# A nanobody against the N-terminal domain of a tRNA methylthiotransferase

The starting design was a 123-residue nanobody (VHH) for which modelling found no reliable position on its target, the MTTase N-terminal domain of tRNA-2-methylthio-N(6)-dimethylallyladenosine synthase from Brucella suis.

Target sequence: RKVFVKTYGCQMNVYDSQRMADSLAAEGYVATDTPDDADLVLLNTCHIREKASEKLYSALGRLRKMKDARAADGKELTIGVAGCVAQAEGQEILRRAPNVDLVIGPQTYHRLPNALARVRG

Starting design: EVQLVESGGGVVQPGGSLRLSCAASGFTLSTYNMYWYRQAAGIERELIAAISQSGSTTYVDSVKGRFTISRDNSENTMYLQMNSLRAEDTGLYYCARDRGPEPDIFIRGGLIWGQGTLVTVSS

Computed backbone of the complex, before any changes:
Amino acid sequence: RKVFVKTYGCQMNVYDSQRMADSLAAEGYVATDTPDDADLVLLNTCHIREKASEKLYSALGRLRKMKDARAADGKELTIGVAGCVAQAEGQEILRRAPNVDLVIGPQTYHRLPNALARVRG
Amino acid sequence: EVQLVESGGGVVQPGGSLRLSCAASGFTLSTYNMYWYRQAAGIERELIAAISQSGSTTYVDSVKGRFTISRDNSENTMYLQMNSLRAEDTGLYYCARDRGPEPDIFIRGGLIWGQGTLVTVSS
């Protein structure tokens, strides 16, 4: 399985992206530089501010089209939002972006493989 | 056994009000994020309201100002007060619980569901 991580905002996101990548590598994920061939897309952000929020939701809109196109071909795409935004905005992200499967905060990144297994069922 | 049982649905005229209840058993309601969803005929279930473990509430834009989610922890029951009902509010209403209690993990489709209660807003 392939994972694409897009990091937004603050410097602390680099460390958290490494922790997530390490956790996912243990489960057999391989990093990719493009969402086009990813099985999992993670958008890693520190805060939702108006302008940062617009970049996040614009990216989610593009991913919705990609997810819909893959579903038409019988292929899966899992979309997750990561970062401290989950504590403040997790419910709002799920409400506003119906294509998002998972929102996860930094306190629980060690549980990311378990959370992904719960998404897949 | 974890169970969620919805009640309070019925037939109501446009502009009317209903109060839905979700009685929880087998777990303590206040330790989980809880949700109300609705499903109109031929459409996927849509999230309409949520209440977090801490009591924070969120709503979709189409129900903001008209619907209120609440809970009574002593009764282990969640509520949805629906005011100013419209024909497009017609549907089957479900309460739901997150599968796990983690405070900063939110999963679409990882929910435990009740059986639903029908709301009909007559046109």

Every structure and every effect on binding described here was computed, not measured. Residues are numbered sequentially along each chain, not by an antibody scheme. Each round changed the running best, the most favorable nanobody up to that point.

## The acidic residues of CDR3

Round 1 put aspartate in place of Glu102, glutamate in place of Asp104 and aspartate in place of Gly110. None of the old residues had assignable contacts. This form was predicted to perform better than the starting design, and all three changes were carried forward.

The nanobody now had a defined position. Its Asp102 lay against target Thr108 and formed a salt bridge with target Arg111, while its Asp110 paired with target Arg118. Its Glu104 hydrogen-bonded to the target's Gln87 and to the backbone at Gly105 and Gln107. Charge pairing and glutamate's longer reach may both have helped, but no single change could be credited.

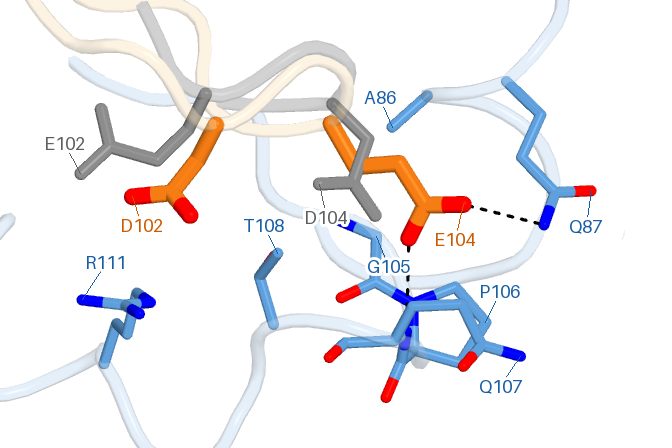
Glutamate in place of Asp104 and aspartate in place of Glu102 near target Gln87, Gln107, Thr108 and Arg111, with old side chains gray, new ones orange and target residues blue. Each close-up shows one of several predicted models, with close polar atoms joined by dashes; the discussion ignores those that don't recur across predictions.

## CDR3 along the target's strand and loops

Round 2 put lysine in place of Arg108, which hydrogen-bonded to the target backbone at Leu94, Ala97, Pro98 and Val100. The predicted binding verdict was neutral, and arginine stayed. Of those bonds, lysine kept only the one to Pro98, though main-chain pairing with target Asp101 survived. Arginine's wider network was apparently dispensable when another long, positive side chain stood in.

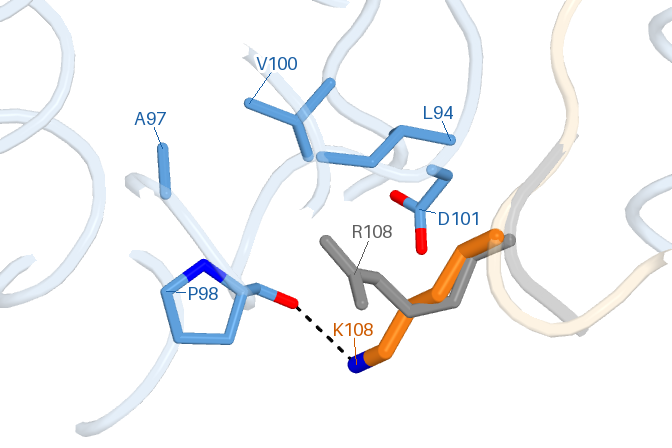
Lysine in place of Arg108, beside target Leu94, Ala97, Pro98, Val100 and Asp101.

Round 3 put asparagine in place of Glu104, glutamate in place of Phe106 and tyrosine in place of Arg108. Between the loop contacts of the other two, Phe106 had rested on target Ala86, Gly90, Gln91 and Val103. With these changes, predicted binding was weakened, and the nanobody could no longer be placed reliably. Burying a charge where phenylalanine had packed was one plausible cost among several.

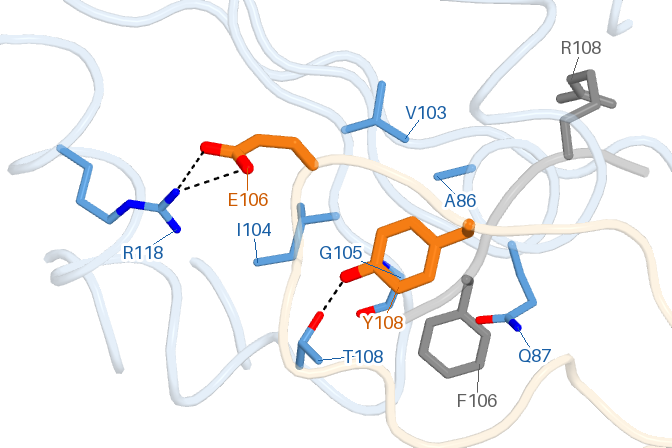
Tyrosine in place of Arg108 and glutamate in place of Phe106, with the old binder laid onto the new pose near target Ala86, Gln87, Val103 and Arg118.

Round 4 put glutamate in place of Asn33, aspartate in place of Glu104 and lysine in place of Arg108. Asn33, in CDR1, had no steady partner, while the other two bonded to target loops. This form was predicted to perform worse than the running best, and its position became uncertain. Since lysine alone had been tolerated, suspicion fell on the shorter acid at 104, the new charge at 33, or the combination.

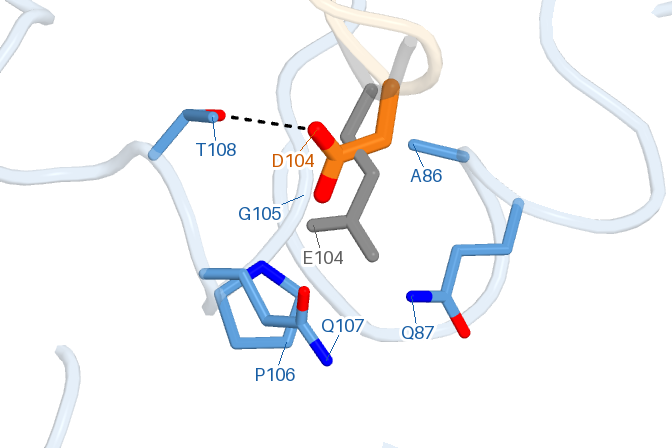
Aspartate in place of Glu104, near target Gln87, Gly105 and Gln107.

Round 5 put tryptophan in place of Asp110, the salt-bridge partner of target Arg118. The computed verdict was unfavorable, and no dependable complex emerged. Loss of the charge pair, the bulk of the ring, or both could have been responsible.

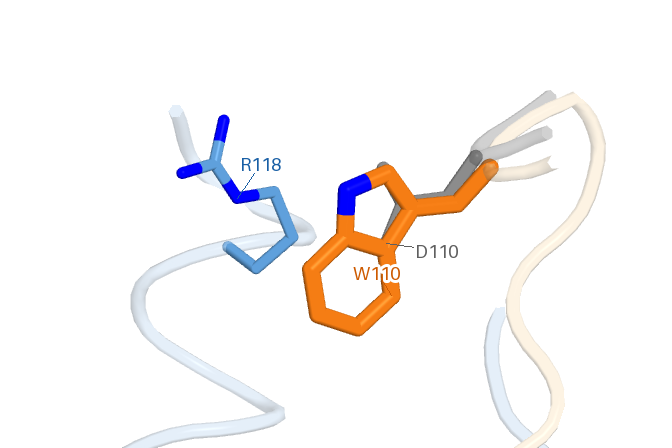
Tryptophan in place of Asp110, shown with target Arg118.

Round 6 put tryptophan in place of Ile105, leucine in place of Arg108 and glutamine in place of Leu111. Ile105 had nestled against target Ile104, Thr108, Arg111 and Ala115; the nanobody's Arg108 had held the target backbone, and its Leu111 had grazed target Gln91. Once these were introduced, modelled binding weakened and the placement was unresolved. Crowding at 105 or lost polar bonds at 108 were possible causes that could not be separated.

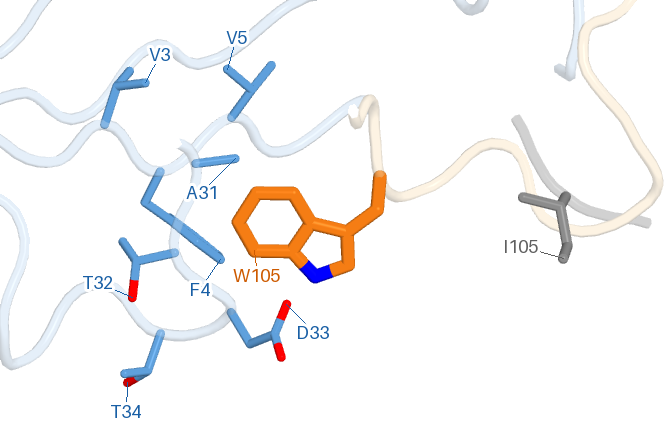
Tryptophan in place of Ile105, with the old binder laid onto the new pose near target Val3 to Val5 and Ala31 to Thr34.

## CDR3 positions 102 to 107 and the flanking helices

Round 7 put glutamate in place of Asp102, which touched target Thr108 and paired with target Arg111. This form was predicted to perform on a par with the running best, so aspartate stayed. Glutamate bridged to both Arg111 and Arg118 of the target but lost aspartate's packing. The added salt bridge may have been worth little, as is common where water competes for charges.

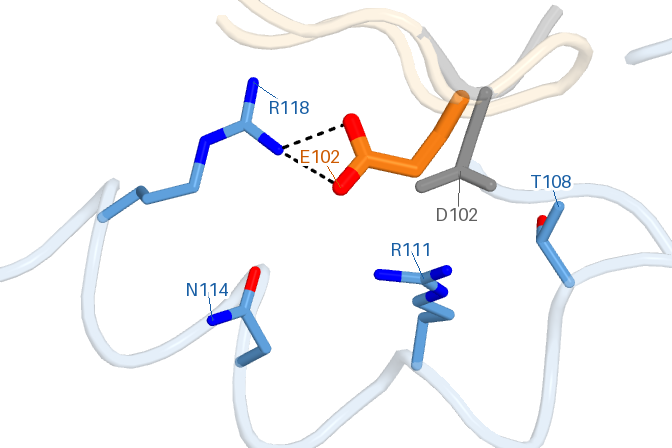
Glutamate in place of Asp102, near target Thr108, Arg111, Asn114 and Arg118.

Round 8 put isoleucine in place of Phe106, which lay on target Ala86, Gly90, Gln91 and Val103. The predicted verdict was strongly favorable, and the change was carried forward. Isoleucine retained the packing on target Gly90 and Gln91 and the main-chain bond to target Val103. It gained no new partner, so the contacts alone did not explain the result. A compact, branched hydrocarbon may simply have fitted better between helix and strand.

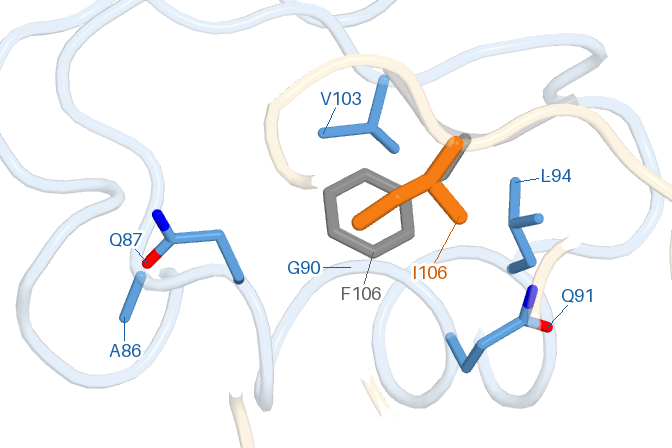
Isoleucine in place of Phe106, among target Ala86, Gly90, Gln91, Leu94 and Val103.

Round 9 put serine in place of Asp98, tryptophan in place of Ile106 and phenylalanine in place of Ile107. Asp98 had hydrogen-bonded to target Gln91, which Ile106 also touched, and Ile107 had leaned on target Ala115, Arg118 and Val119. With these changes, predicted binding was greatly weakened and no clear arrangement remained. The larger rings may have pushed CDR3 off the strand, although losing aspartate's bond could also have mattered.

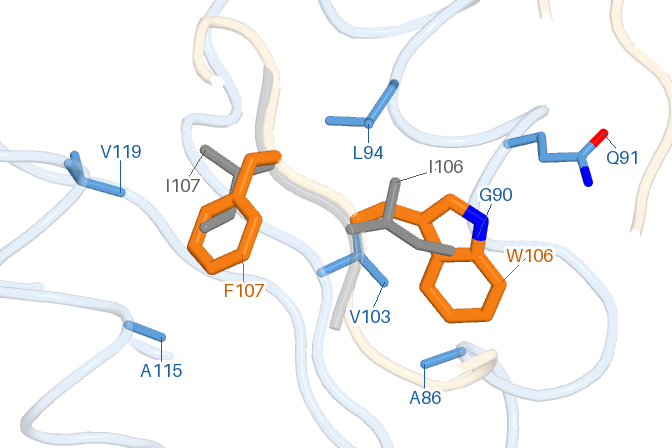
Tryptophan in place of Ile106 and phenylalanine in place of Ile107, with target Gly90, Gln91, Val103, Ala115 and Val119.

Round 10 put glutamine in place of Ile105, then in contact with target Ile104, Thr108 and Arg111. This form was predicted to perform worse than the running best. Glutamine hydrogen-bonded to target Thr108 and touched target Ala115, but left target Ile104. The polar bond apparently did not repay the lost hydrophobic packing.

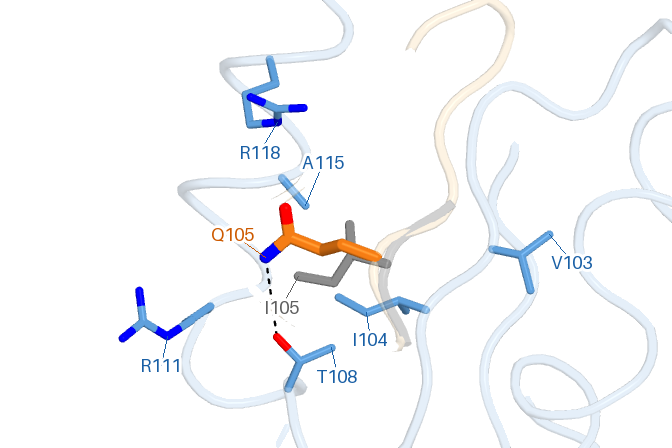
Glutamine in place of Ile105, near target Ile104, Thr108, Arg111 and Ala115.

Round 11 put threonine in place of Ile106, which sat against target Gly90 and Gln91. The computed verdict was probably unfavorable, and isoleucine stayed. Threonine kept the same contacts and also reached target Leu94, so any penalty may have come from partly burying its hydroxyl group.

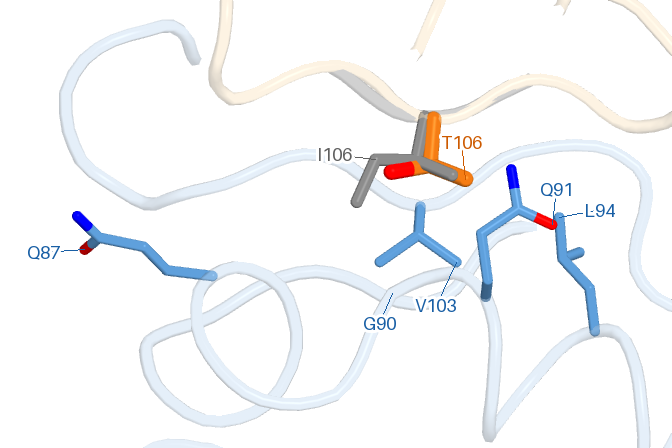
Threonine in place of Ile106, among target Gly90, Gln91, Leu94 and Val103.

Round 12 put tryptophan in place of Asp102, whose remaining contact was the salt bridge to target Arg111. When it was introduced, predicted binding improved, and the change was carried forward. The ring lay against target Thr108, Arg111 and Asn114. Elsewhere, the nanobody's Asn33 gained a hydrogen bond to the backbone of target Ala86, and its own backbone at Gly100 and Pro103 bonded to target Arg118 and Thr108, respectively. Some contacts were lost, including the main-chain bond to target Asp101. Broad aromatic packing, which arginine readily accepts, seemed to outweigh the charge pair.

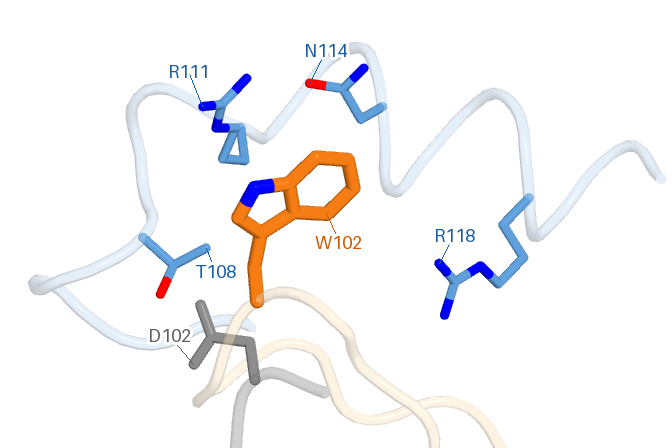
Tryptophan in place of Asp102, near target Thr108, Arg111, Asn114 and Arg118.

## The patches around target Gln87 and Arg111

Round 13 put alanine in place of Asn33, tyrosine in place of Thr58 in CDR2, and aspartate in place of Trp102. The first two had bonded to the target backbone at Ala86 and Ala88, respectively, and the tryptophan had covered the patch around target Arg111. This form was predicted to perform worse than the running best. Tyrosine hydrogen-bonded to target Glu92 and Arg95 and aspartate regained its salt bridge, but alanine only brushed target Gln87. The gains apparently failed to offset the lost backbone bonds and ring packing.

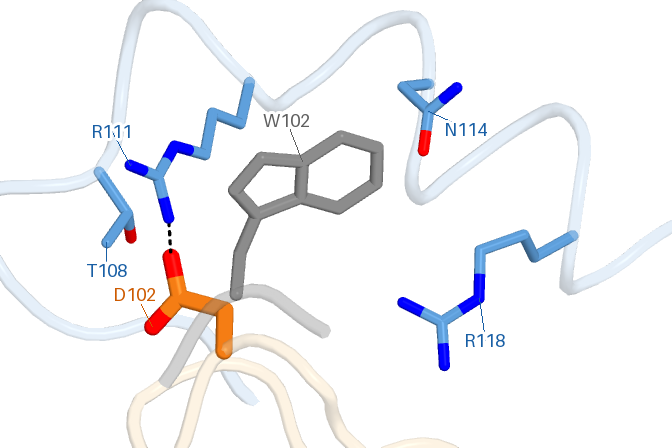
Aspartate in place of Trp102, near target Thr108, Arg111, Asn114 and Arg118.

Round 14 put phenylalanine in place of Asn33, which bonded to the backbone of target Ala86. The predicted verdict was strongly unfavorable, and the nanobody had no trustworthy position. A phenyl ring cannot supply that hydrogen bond and was perhaps too large for the space.

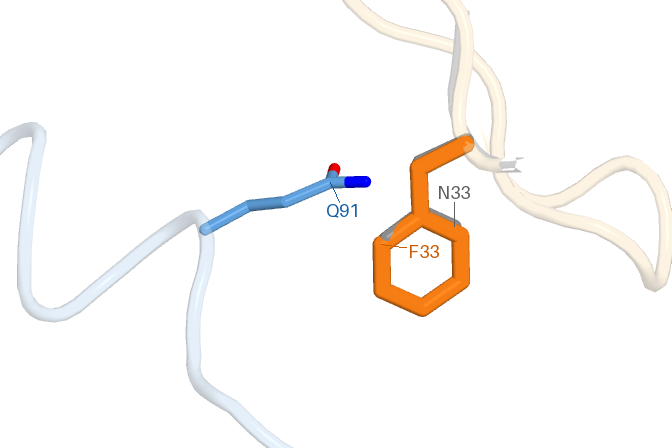
Phenylalanine in place of Asn33, with the old binder laid onto the new pose near target Gln91.

Round 15 put glutamate in place of Trp102, which rested on target Thr108, Arg111 and Asn114. With this change, modelled binding was weakened. Glutamate touched the first two and formed a salt bridge with the arginine, but missed target Asn114, and the nanobody's Glu104 lost its bond to target Gln87. This again suggested that surface coverage mattered more here than charge.

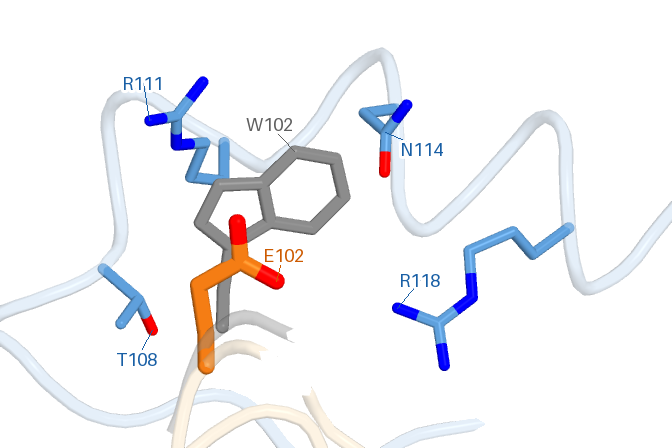
Glutamate in place of Trp102, near target Thr108, Arg111, Asn114 and Arg118.

## The whole interface

The overall best design came from round 12. It differed from the start by Trp102, Glu104, Ile106 and Asp110 and was predicted to bind far better, with moderate confidence in the modelled interface.

Final design: EVQLVESGGGVVQPGGSLRLSCAASGFTLSTYNMYWYRQAAGIERELIAAISQSGSTTYVDSVKGRFTISRDNSENTMYLQMNSLRAEDTGLYYCARDRGPWPEIIIRGDLIWGQGTLVTVSS

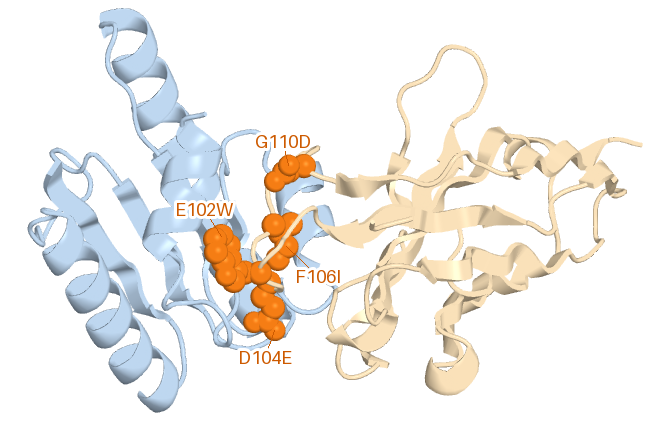
The whole final complex, with the target pale blue, the binder pale orange and side chains that differ from the start as orange spheres.

The predictions favored a CDR3 that paired its backbone with target Val103 and Gly105 and presented aliphatic side chains at 105 to 107, most clearly isoleucine at 106. Around that core they favored tryptophan at 102, arginine or lysine at 108, aspartate at 110 facing target Arg118, and glutamate at 104. Positions 104 and 107 were never changed alone, so their preferences were less certain. The nanobody's small, polar Asn33 and Thr58 held the target backbone, while its Tyr35, Tyr37, Leu47 and Asp98 surrounded target Gln91.

The predictions disfavored bulky rings at nanobody positions 33, 106 and 110, a polar side chain at 105 and probably at 106, and trading the ring at 102 for an acid. In these models, an added hydrogen bond or salt bridge did not make up for lost packing.